Reading an antibody interface through its edits

The target was a secretion system C-terminal sorting domain-containing protein from an unclassified Bacteroidota, possibly just one domain of it. Its binding site spanned several strands and nearby loops, mixing hydrophobic and charged side chains.

Target sequence: MFPETSSQPCLYQNYPNPFYYSTKISYSFNEPGFVTLNIYDLQGRKIKSLVNEFQKAGTFSVIVGGSELTTGIYFYKMEVGNEYMDVKKLILLR

The starting binder was an antibody Fv: VH: EVQLQQSGAELVKPGASVKLSCTASGFTLTYFFMHWVKQRPEQGLEWIGRILPVLDDIKYDPKFQGKATITADTSSNSAYLQLSSLTSEDTAVYYCSRDSDDEAPAYWGQGTLVTVSA VL: DIQMTQSPSSLSASLGGKVTITCKASQDVDWLLAWYQHKPGKGPRLLIHYLGQRAPGIPSRFSGSGSGRDYSFSISNLEPEDIATYYCLQDLDKDTFGGGTKLEIK

Predicted starting complex, target first:
């Protein structure tokens, strides 16, 4: 459970990671903003858009299913407005 | 063998800029988080920032915004740290590092000493 | 920013003994916390990576534990080679080192 009173935006490591069936990506931020959350492959290609919308402040989660990807290493990158950006590594095993 | 070879020591004047290099062998740095870390004499370690070259995604500690510029050149398999407007506070050893499977800095260069002296 | 409080700043212990170093974060870091050994003239050495697991090649006398905001790192059966400064590092929103703990062996 992530704190609702965080003073800054955070992109959390997905759990479980590595995963076989599904994983949850969580994030939080303290001011409303336009959120993008995308998955990239090892060639830097955007292969999936998980979030692309304006969201109010709070804590959010997105489920990623293993059937949506092939086995391997991926990156997921979050941006909120023009001010916050982070990227994490996501590992699918089968 | 994963190895990180850092450029040699620098003696520079206040107000100047310096660019440090970190060249990878045994892996292709394009696909890894490459970190830079500062250690002032008799002080602890300070994380400066990191780059993920495949996405050209760069993140800095706010303390180093405007001071540090991190880049990478995939053709030379090298990462760089540029420090601008040098002051005595910038005298330090600077380390580059590559992540492990879990993003933690795991493989480290030997460090580059930067000395800022009038 | 997540603040990391590492304790103690220095300690002295006997060969063969055990020491414990703690790091407390200003908010939960979800096990995204690592431990490093640093000796002068060398780059830091990763000892314990996230989820408390030892890095490859690290002896079992080094261990990490904790949860939420509170993490501990222990060295048992202290050896002369363990004289070093030790750091925690959290990676939840960006990397932040603890202040470090200088270990001396008397």
């Amino acid at each position: 459970m992530f704190p609702e009173t965080s003073s800054q935006p955070c992109l959390y490591q997905n759990y479980p990671n590595p995963f076989y069936y599904s994983t949850k990506i969580s994030y939080s931020f303290n001011e409303p903003g336009f959120v993008t959350l995308n998955i990239y492959d090892l060639q830097g290609r955007k292969i999936k858009s998980l979030v692309n919308e304006f969201q109010k402040a709070g804590t959010f989660s997105v489920i990623v299913g293993g059937s949506e990807l092939t086995t391997g290493i991926y990156f997921y990158k979050m941006e909120v407005g023009n001010e916050y950006m982070d990227v994490k590594k996501l590992i699918l095993l089968r | 063998e994963v190895q990180l070879q850092q450029s040699g020591a620098e003696l520079v004047k206040p107000g100047a800029s310096v660019k440090l290099s970190c060249t990878a062998s045994g892996f292709t740095l394009t696909y890894f988080f490459m970190h830079w870390v500062k250690q002032r004499p008799e002080q602890g370690l300070e994380w400066i920032g990191r780059i993920l070259p495949v996405l050209d995604d760069i993140k800095y500690d706010p303390k180093f915004q405007g001071k540090a510029t991190i880049t990478a050149d995939t053709s030379s398999n090298s990462a760089y740290l540029q420090l601008s407007s040098l002051t005595s506070e910038d005298t330090a050893v600077y380390y580059c590092s590559r992540d492990s499977d879990d993003e933690a800095p795991a493989y480290w260069g030997q460090g580059t000493l930067v000395t800022v002296s009038a | 920013d997540i603040q990391m409080t590492q304790s103690p700043s220095s300690l002295s212990a006997s060969l063969g003994g055990k020491v414990t170093i703690t790091c407390k974060a200003s908010q939960d870091v979800d096990w995204l916390l690592a431990w490093y050994q640093h000796k002068p003239g060398k780059g830091p050495r990763l000892l314990i990576h996230y989820l408390g697991q030892r890095a490859p090649g690290i002896p079992s006398r080094f261990s990490g534990s904790g949860s939420g905001r509170d993490y501990s790192f222990s060295i048992s059966n202290l050896e002369p080679e363990d004289i070093a400064t030790y750091y925690c590092l959290q990676d939840l929103d960006k990397d932040t080192f603890g202040g470090g703990t200088k270990l001396e062996i008397k």

H: and L: mark the binder's heavy and light chains, and unprefixed residues belong to the target. Numbering runs sequentially along each chain. Every structure and binding outcome here was computed, and none was measured.

The first candidate paired L:W31L with L:L32F in CDR-L1, and was predicted to be more potent than the starting design. Neither residue at L:31 made steady contact. L:L32 had only grazed Q13, whereas phenylalanine packed against it, so the broader ring plausibly helped, although neither edit was tested alone. This candidate became the current lead.

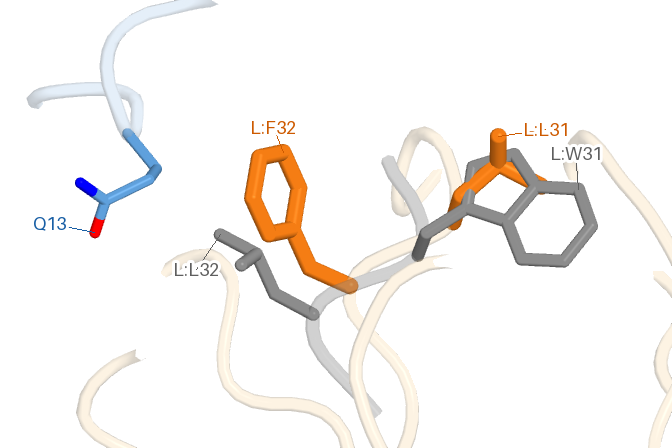
L:L32F and L:W31L with target Q13, showing old side chains in gray, new ones in orange and target residues in blue. In every panel, a dashed line is a polar contact in that particular model; a bond that most other predictions lack is treated as absent in the text.

With H:D57V and L:D30E in place, the binder was predicted to outperform the current lead. In CDR-H2, H:D57 had formed a salt bridge with K77 and touched V87. Valine gave up the bridge and lay along M85, D86 and V87, perhaps suiting that strand better. L:30 merely moved its faint contact from Y12 to Y15. The pose also shifted, making credit hard to assign. Both edits were carried forward.

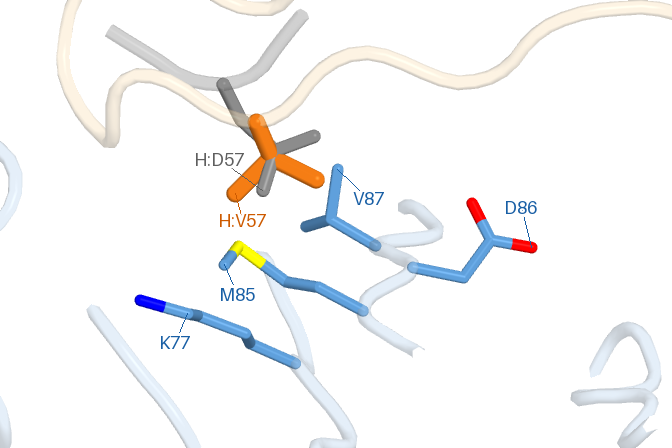
H:D57V with target K77, M85, D86 and V87.

The predicted affinity conferred by H:L52N and L:L92D trailed that of the current lead. H:L52 had packed on F75 and V87, but asparagine kept only V87. In CDR-L3, aspartate lost the leucine's packing on Y12 and its backbone hydrogen bonds to Q13 and K88. Each edit put a polar group beside an aromatic ring, and either could have been costly.

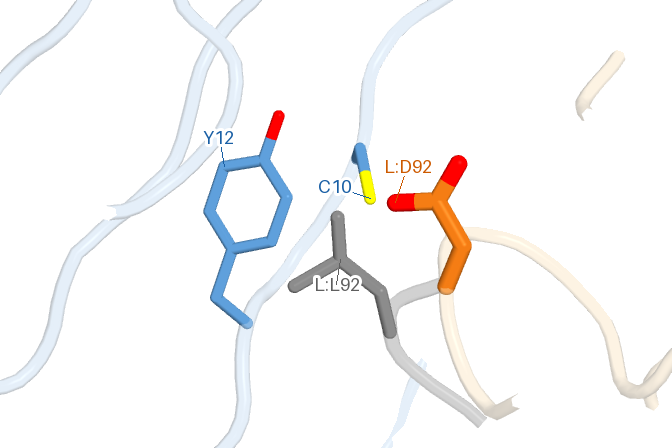
L:L92D with target C10 and Y12, the old binder laid onto the new pose.

For H:Y31W with L:L51P, predicted binding was about steady. In CDR-H1, tyrosine had rested on L42 and Q43, while tryptophan kept L42 and hydrogen-bonded to its backbone. L:P51 lost a faint contact with N17. Losses elsewhere may have offset the new bond, and the current lead stayed.

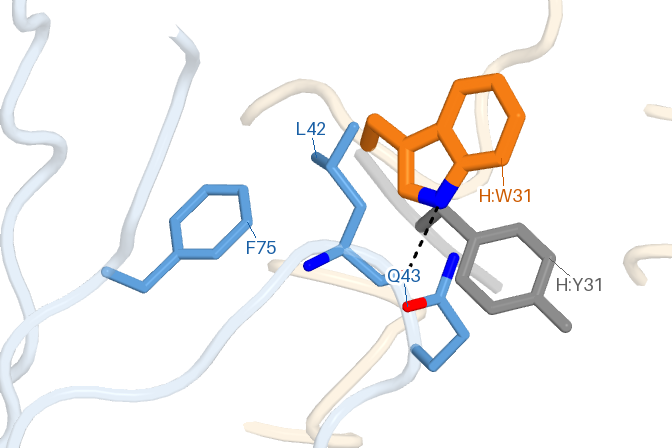
H:Y31W with target L42, Q43 and F75.

There was reason to expect that H:L52I made binding weaker. Isoleucine still packed on F75 and V87, so its contacts did not explain the drop, though H:E103 lost its bond to the K89 backbone. Branching closer to the main chain may have fitted this spot less well.

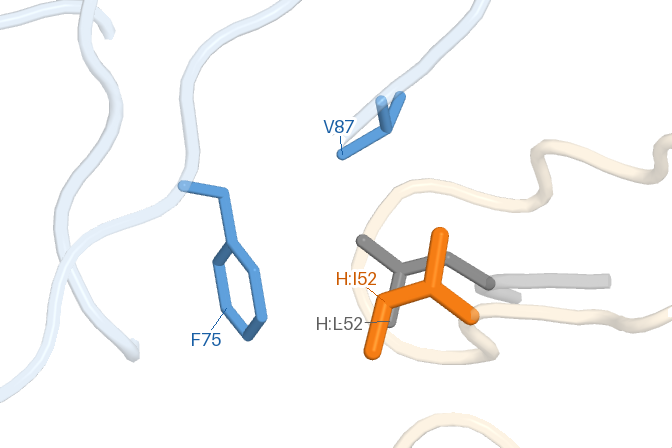
H:L52I with target F75 and V87.

The binder was next altered by H:D101Q in CDR-H3, and its predicted grip loosened. Aspartate had lightly brushed I73, K89 and I91, and glutamine brushed only the latter two. Light-chain backbone bonds to K88 and Q13 also disappeared, hinting at an indirect effect.

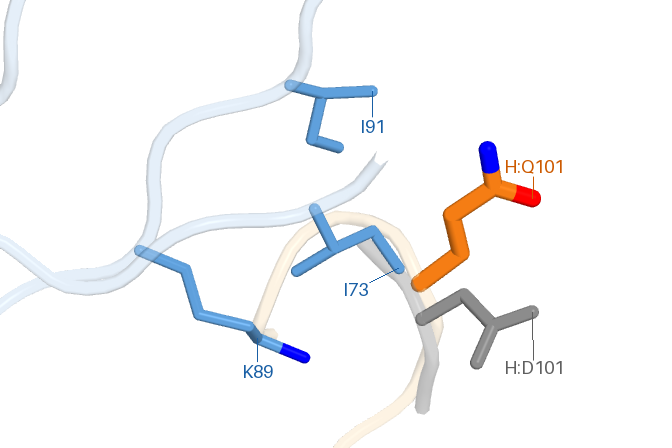
H:D101Q with target I73, K89 and I91.

H:D56N and H:S100D together rendered the binder less potent in the prediction. H:56 had no stable contact in either form. The backbone of H:S100 had hydrogen-bonded to K89, which aspartate hardly reached, and CDR-L3 lost backbone bonds to Q13 and K88. Adding an acid near a lysine had brought no salt bridge.

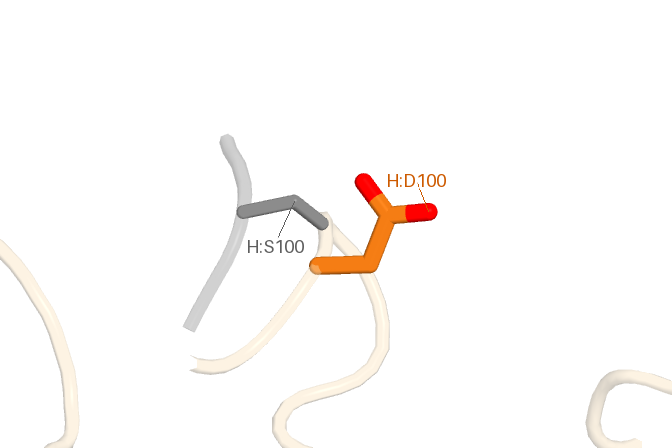
H:S100D, with no target residue near enough to be drawn.

With H:Y31K in place, the binder was expected to outperform the current lead. Lysine kept the packing on L42, presumably through its hydrocarbon stem, and let go of Q43, while H:F33 gained contact with K89. These small changes did not clearly explain the gain, but an aromatic ring seemed unnecessary here. This candidate became the current lead.

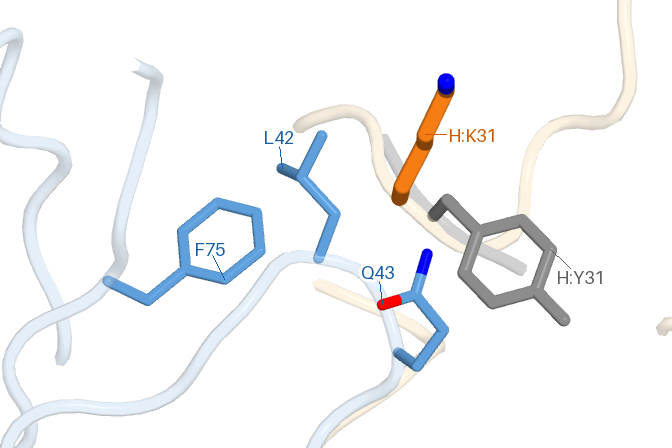
H:Y31K with target L42, Q43 and F75.

The modelled affinity conferred by H:D101L roughly equalled that of the current lead. In that lead, aspartate packed on I73, whereas leucine made a backbone hydrogen bond to K89. The charge therefore seemed dispensable, despite the earlier result with glutamine. The edit was not kept.

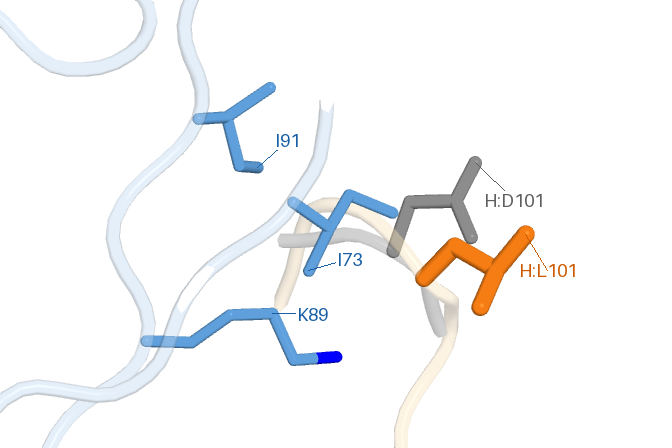
H:D101L with target I73, K89 and I91.

For H:V57I with H:E103D, predicted binding was far lower. Isoleucine retained the valine's contacts with K77, M85, D86 and V87. H:E103 had packed on K89 and bonded to its backbone, but the shorter aspartate scarcely touched it. Lost reach was a plausible cause, although the extra bulk at H:57 could have contributed.

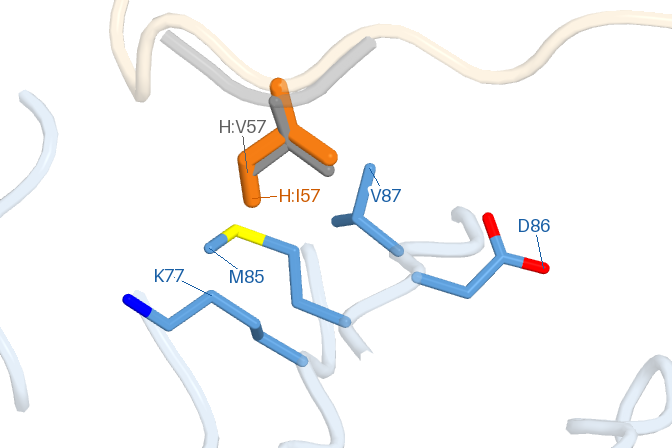
H:V57I with target K77, M85, D86 and V87.

There was reason to expect that L:L92G weakened binding. Glycine lost the packing on Y12 and the backbone bond with Q13. It made a backbone bond to K88, but its neighbours L:D91 and L:D93 lost theirs. A sizeable side chain here probably both covered Y12 and steadied the loop.

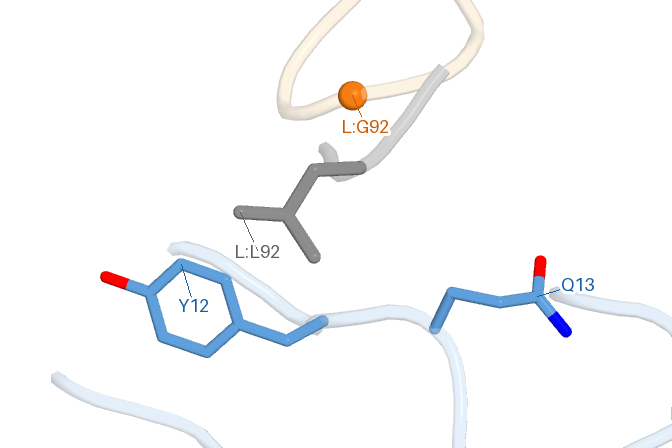
L:L92G with target Y12 and Q13.

Another candidate combined H:L52F with H:S100G, and its predicted grip loosened greatly. Phenylalanine still touched F75 and V87, and glycine kept the backbone bond to K89. However, H:K31 lost L42, and H:V54 lost Q43 and F75. The larger ring may have pushed its neighbours away, or glycine may have made CDR-H3 too flexible.

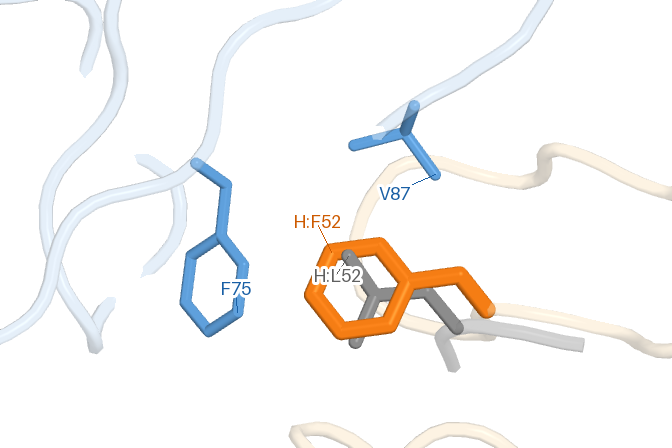
H:L52F with target F75 and V87.

H:V54N and L:D93M were predicted to render the binder far less potent. Valine had packed on Q43 and F75, and asparagine traded both for a hydrogen bond to the L42 backbone. H:F33 lost F75 as well. Methionine preserved the aspartate's contacts with C10, Y12 and K88. Uncovering F75 was thus the more visible change, though the edits were not separated.

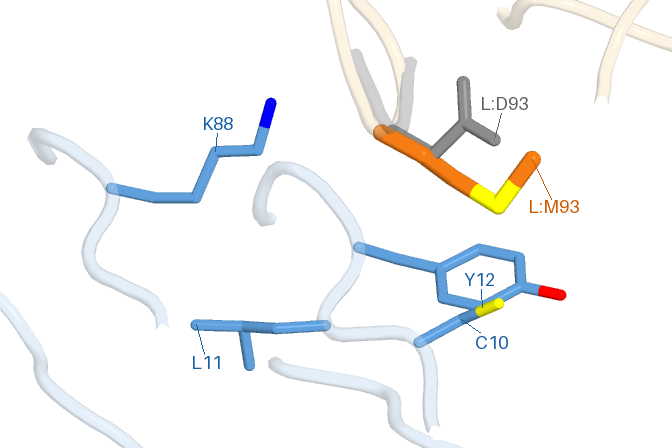
L:D93M with target C10, L11, Y12 and K88.

With H:D99T in place, the binder was predicted to underperform the current lead by a wide margin. H:D99 had formed a salt bridge with K89, which neutral threonine could not supply, and no reliable pose emerged. Since this edit stood alone, it suggested that the charge pair was an anchor.

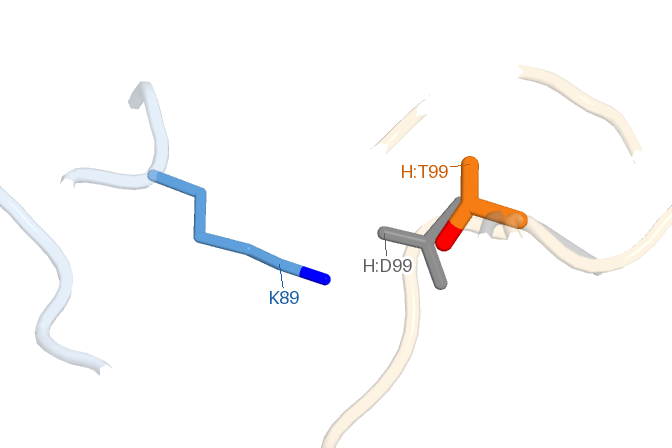
H:D99T with target K89, the variant laid onto the earlier design's pose.

The expected affinity conferred by H:R50Q and H:K59N fell far behind that of the current lead. Both original CDR-H2 residues had formed salt bridges with D86, and H:R50 had also bonded to the V87 backbone. The neutral pair could not be placed confidently. Losing the charges around D86 probably outweighed any relief of repulsion between H:R50 and K88.

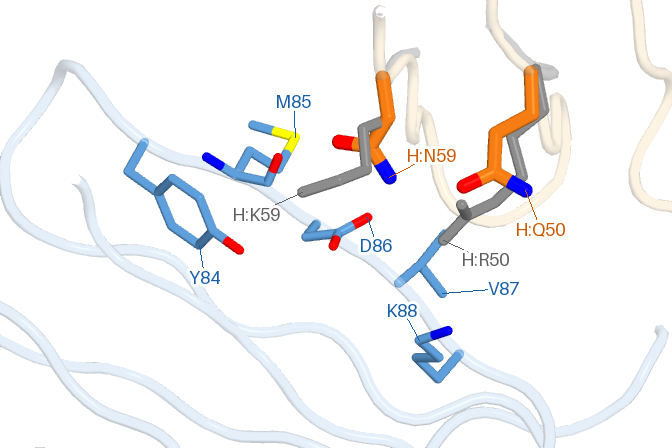
H:R50Q and H:K59N with target Y84 through K88, the variant laid onto the earlier design's pose.

For L:F32M with L:L92Y, computed binding held about steady. Methionine kept Q13 but lost the phenylalanine's contacts with Y15 and N17. Tyrosine preserved the Y12 packing and Q13 backbone bond, adding packing on Q13 and a backbone bond to K88. A gain may have balanced a loss, and the current lead stayed.

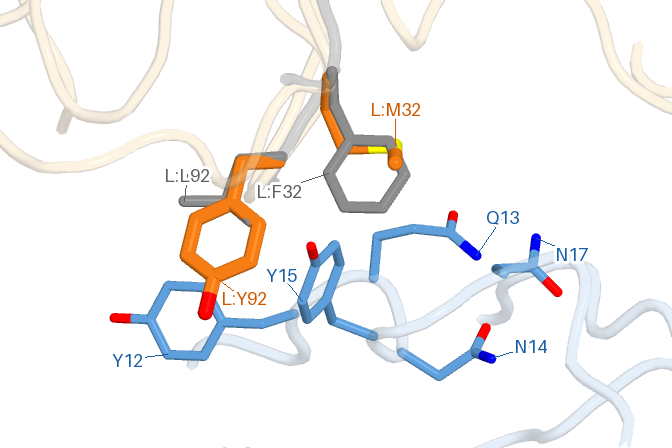
L:L92Y and L:F32M with target Y12, Q13, N14, Y15 and N17.

There was reason to expect that H:F33V with H:L52E made binding much weaker. H:F33 had spanned F75, V87, K88 and K89, with H:L52 also covering F75 and V87. The variant's pose was uncertain, but shrinking one side chain and charging the other probably undermined this hydrophobic cluster.

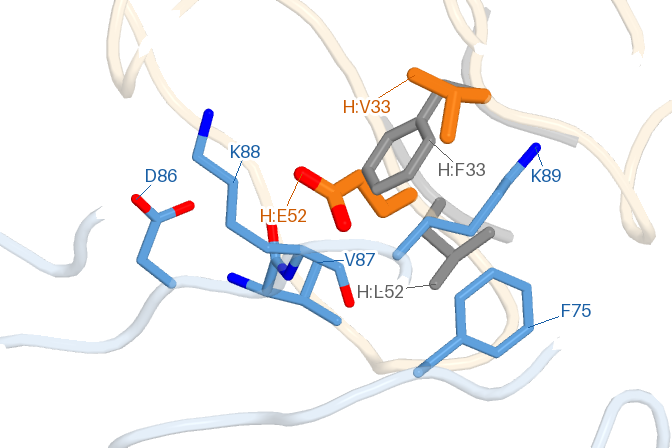
H:F33V and H:L52E with target F75 and D86 through K89, the variant laid onto the earlier design's pose.

The best design overall carried H:Y31K, H:D57V, L:D30E, L:W31L and L:L32F. It had a confidently modelled interface and was predicted to bind far better than the start.

Final sequence: VH: EVQLQQSGAELVKPGASVKLSCTASGFTLTKFFMHWVKQRPEQGLEWIGRILPVLDVIKYDPKFQGKATITADTSSNSAYLQLSSLTSEDTAVYYCSRDSDDEAPAYWGQGTLVTVSA VL: DIQMTQSPSSLSASLGGKVTITCKASQDVELFLAWYQHKPGKGPRLLIHYLGQRAPGIPSRFSGSGSGRDYSFSISNLEPEDIATYYCLQDLDKDTFGGGTKLEIK

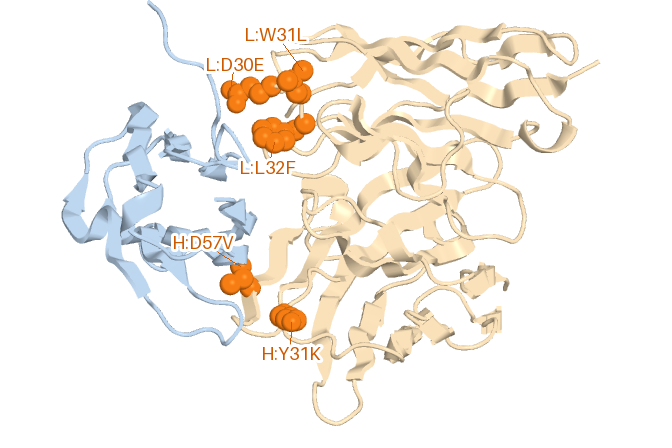
The final complex, with the target pale blue, the binder pale orange and side chains that differ from the start as orange spheres.

For this target, the predictions favored hydrophobic cover over F75 and V87, supplied by H:F33, H:L52, H:V54 and H:L55, with H:V57 along the adjoining strand. Shape appeared to matter, since every candidate that replaced H:L52 fared worse, even with isoleucine alone. They also favored matched charges, with H:D99 against K89 and basic H:R50 and H:K59 against D86. The long H:E103 reached the K89 backbone and looked worth keeping.

Toward the edges, the predictions favored lysine at H:31 beside L42 and a large hydrophobic or aromatic residue at L:92 against Y12. Phenylalanine at L:32 suited Q13 and Y15, though it was never tested alone. They argued against neutralizing the charge pairs at K89 and D86, placing polar side chains over F75, or stripping the side chain from L:92.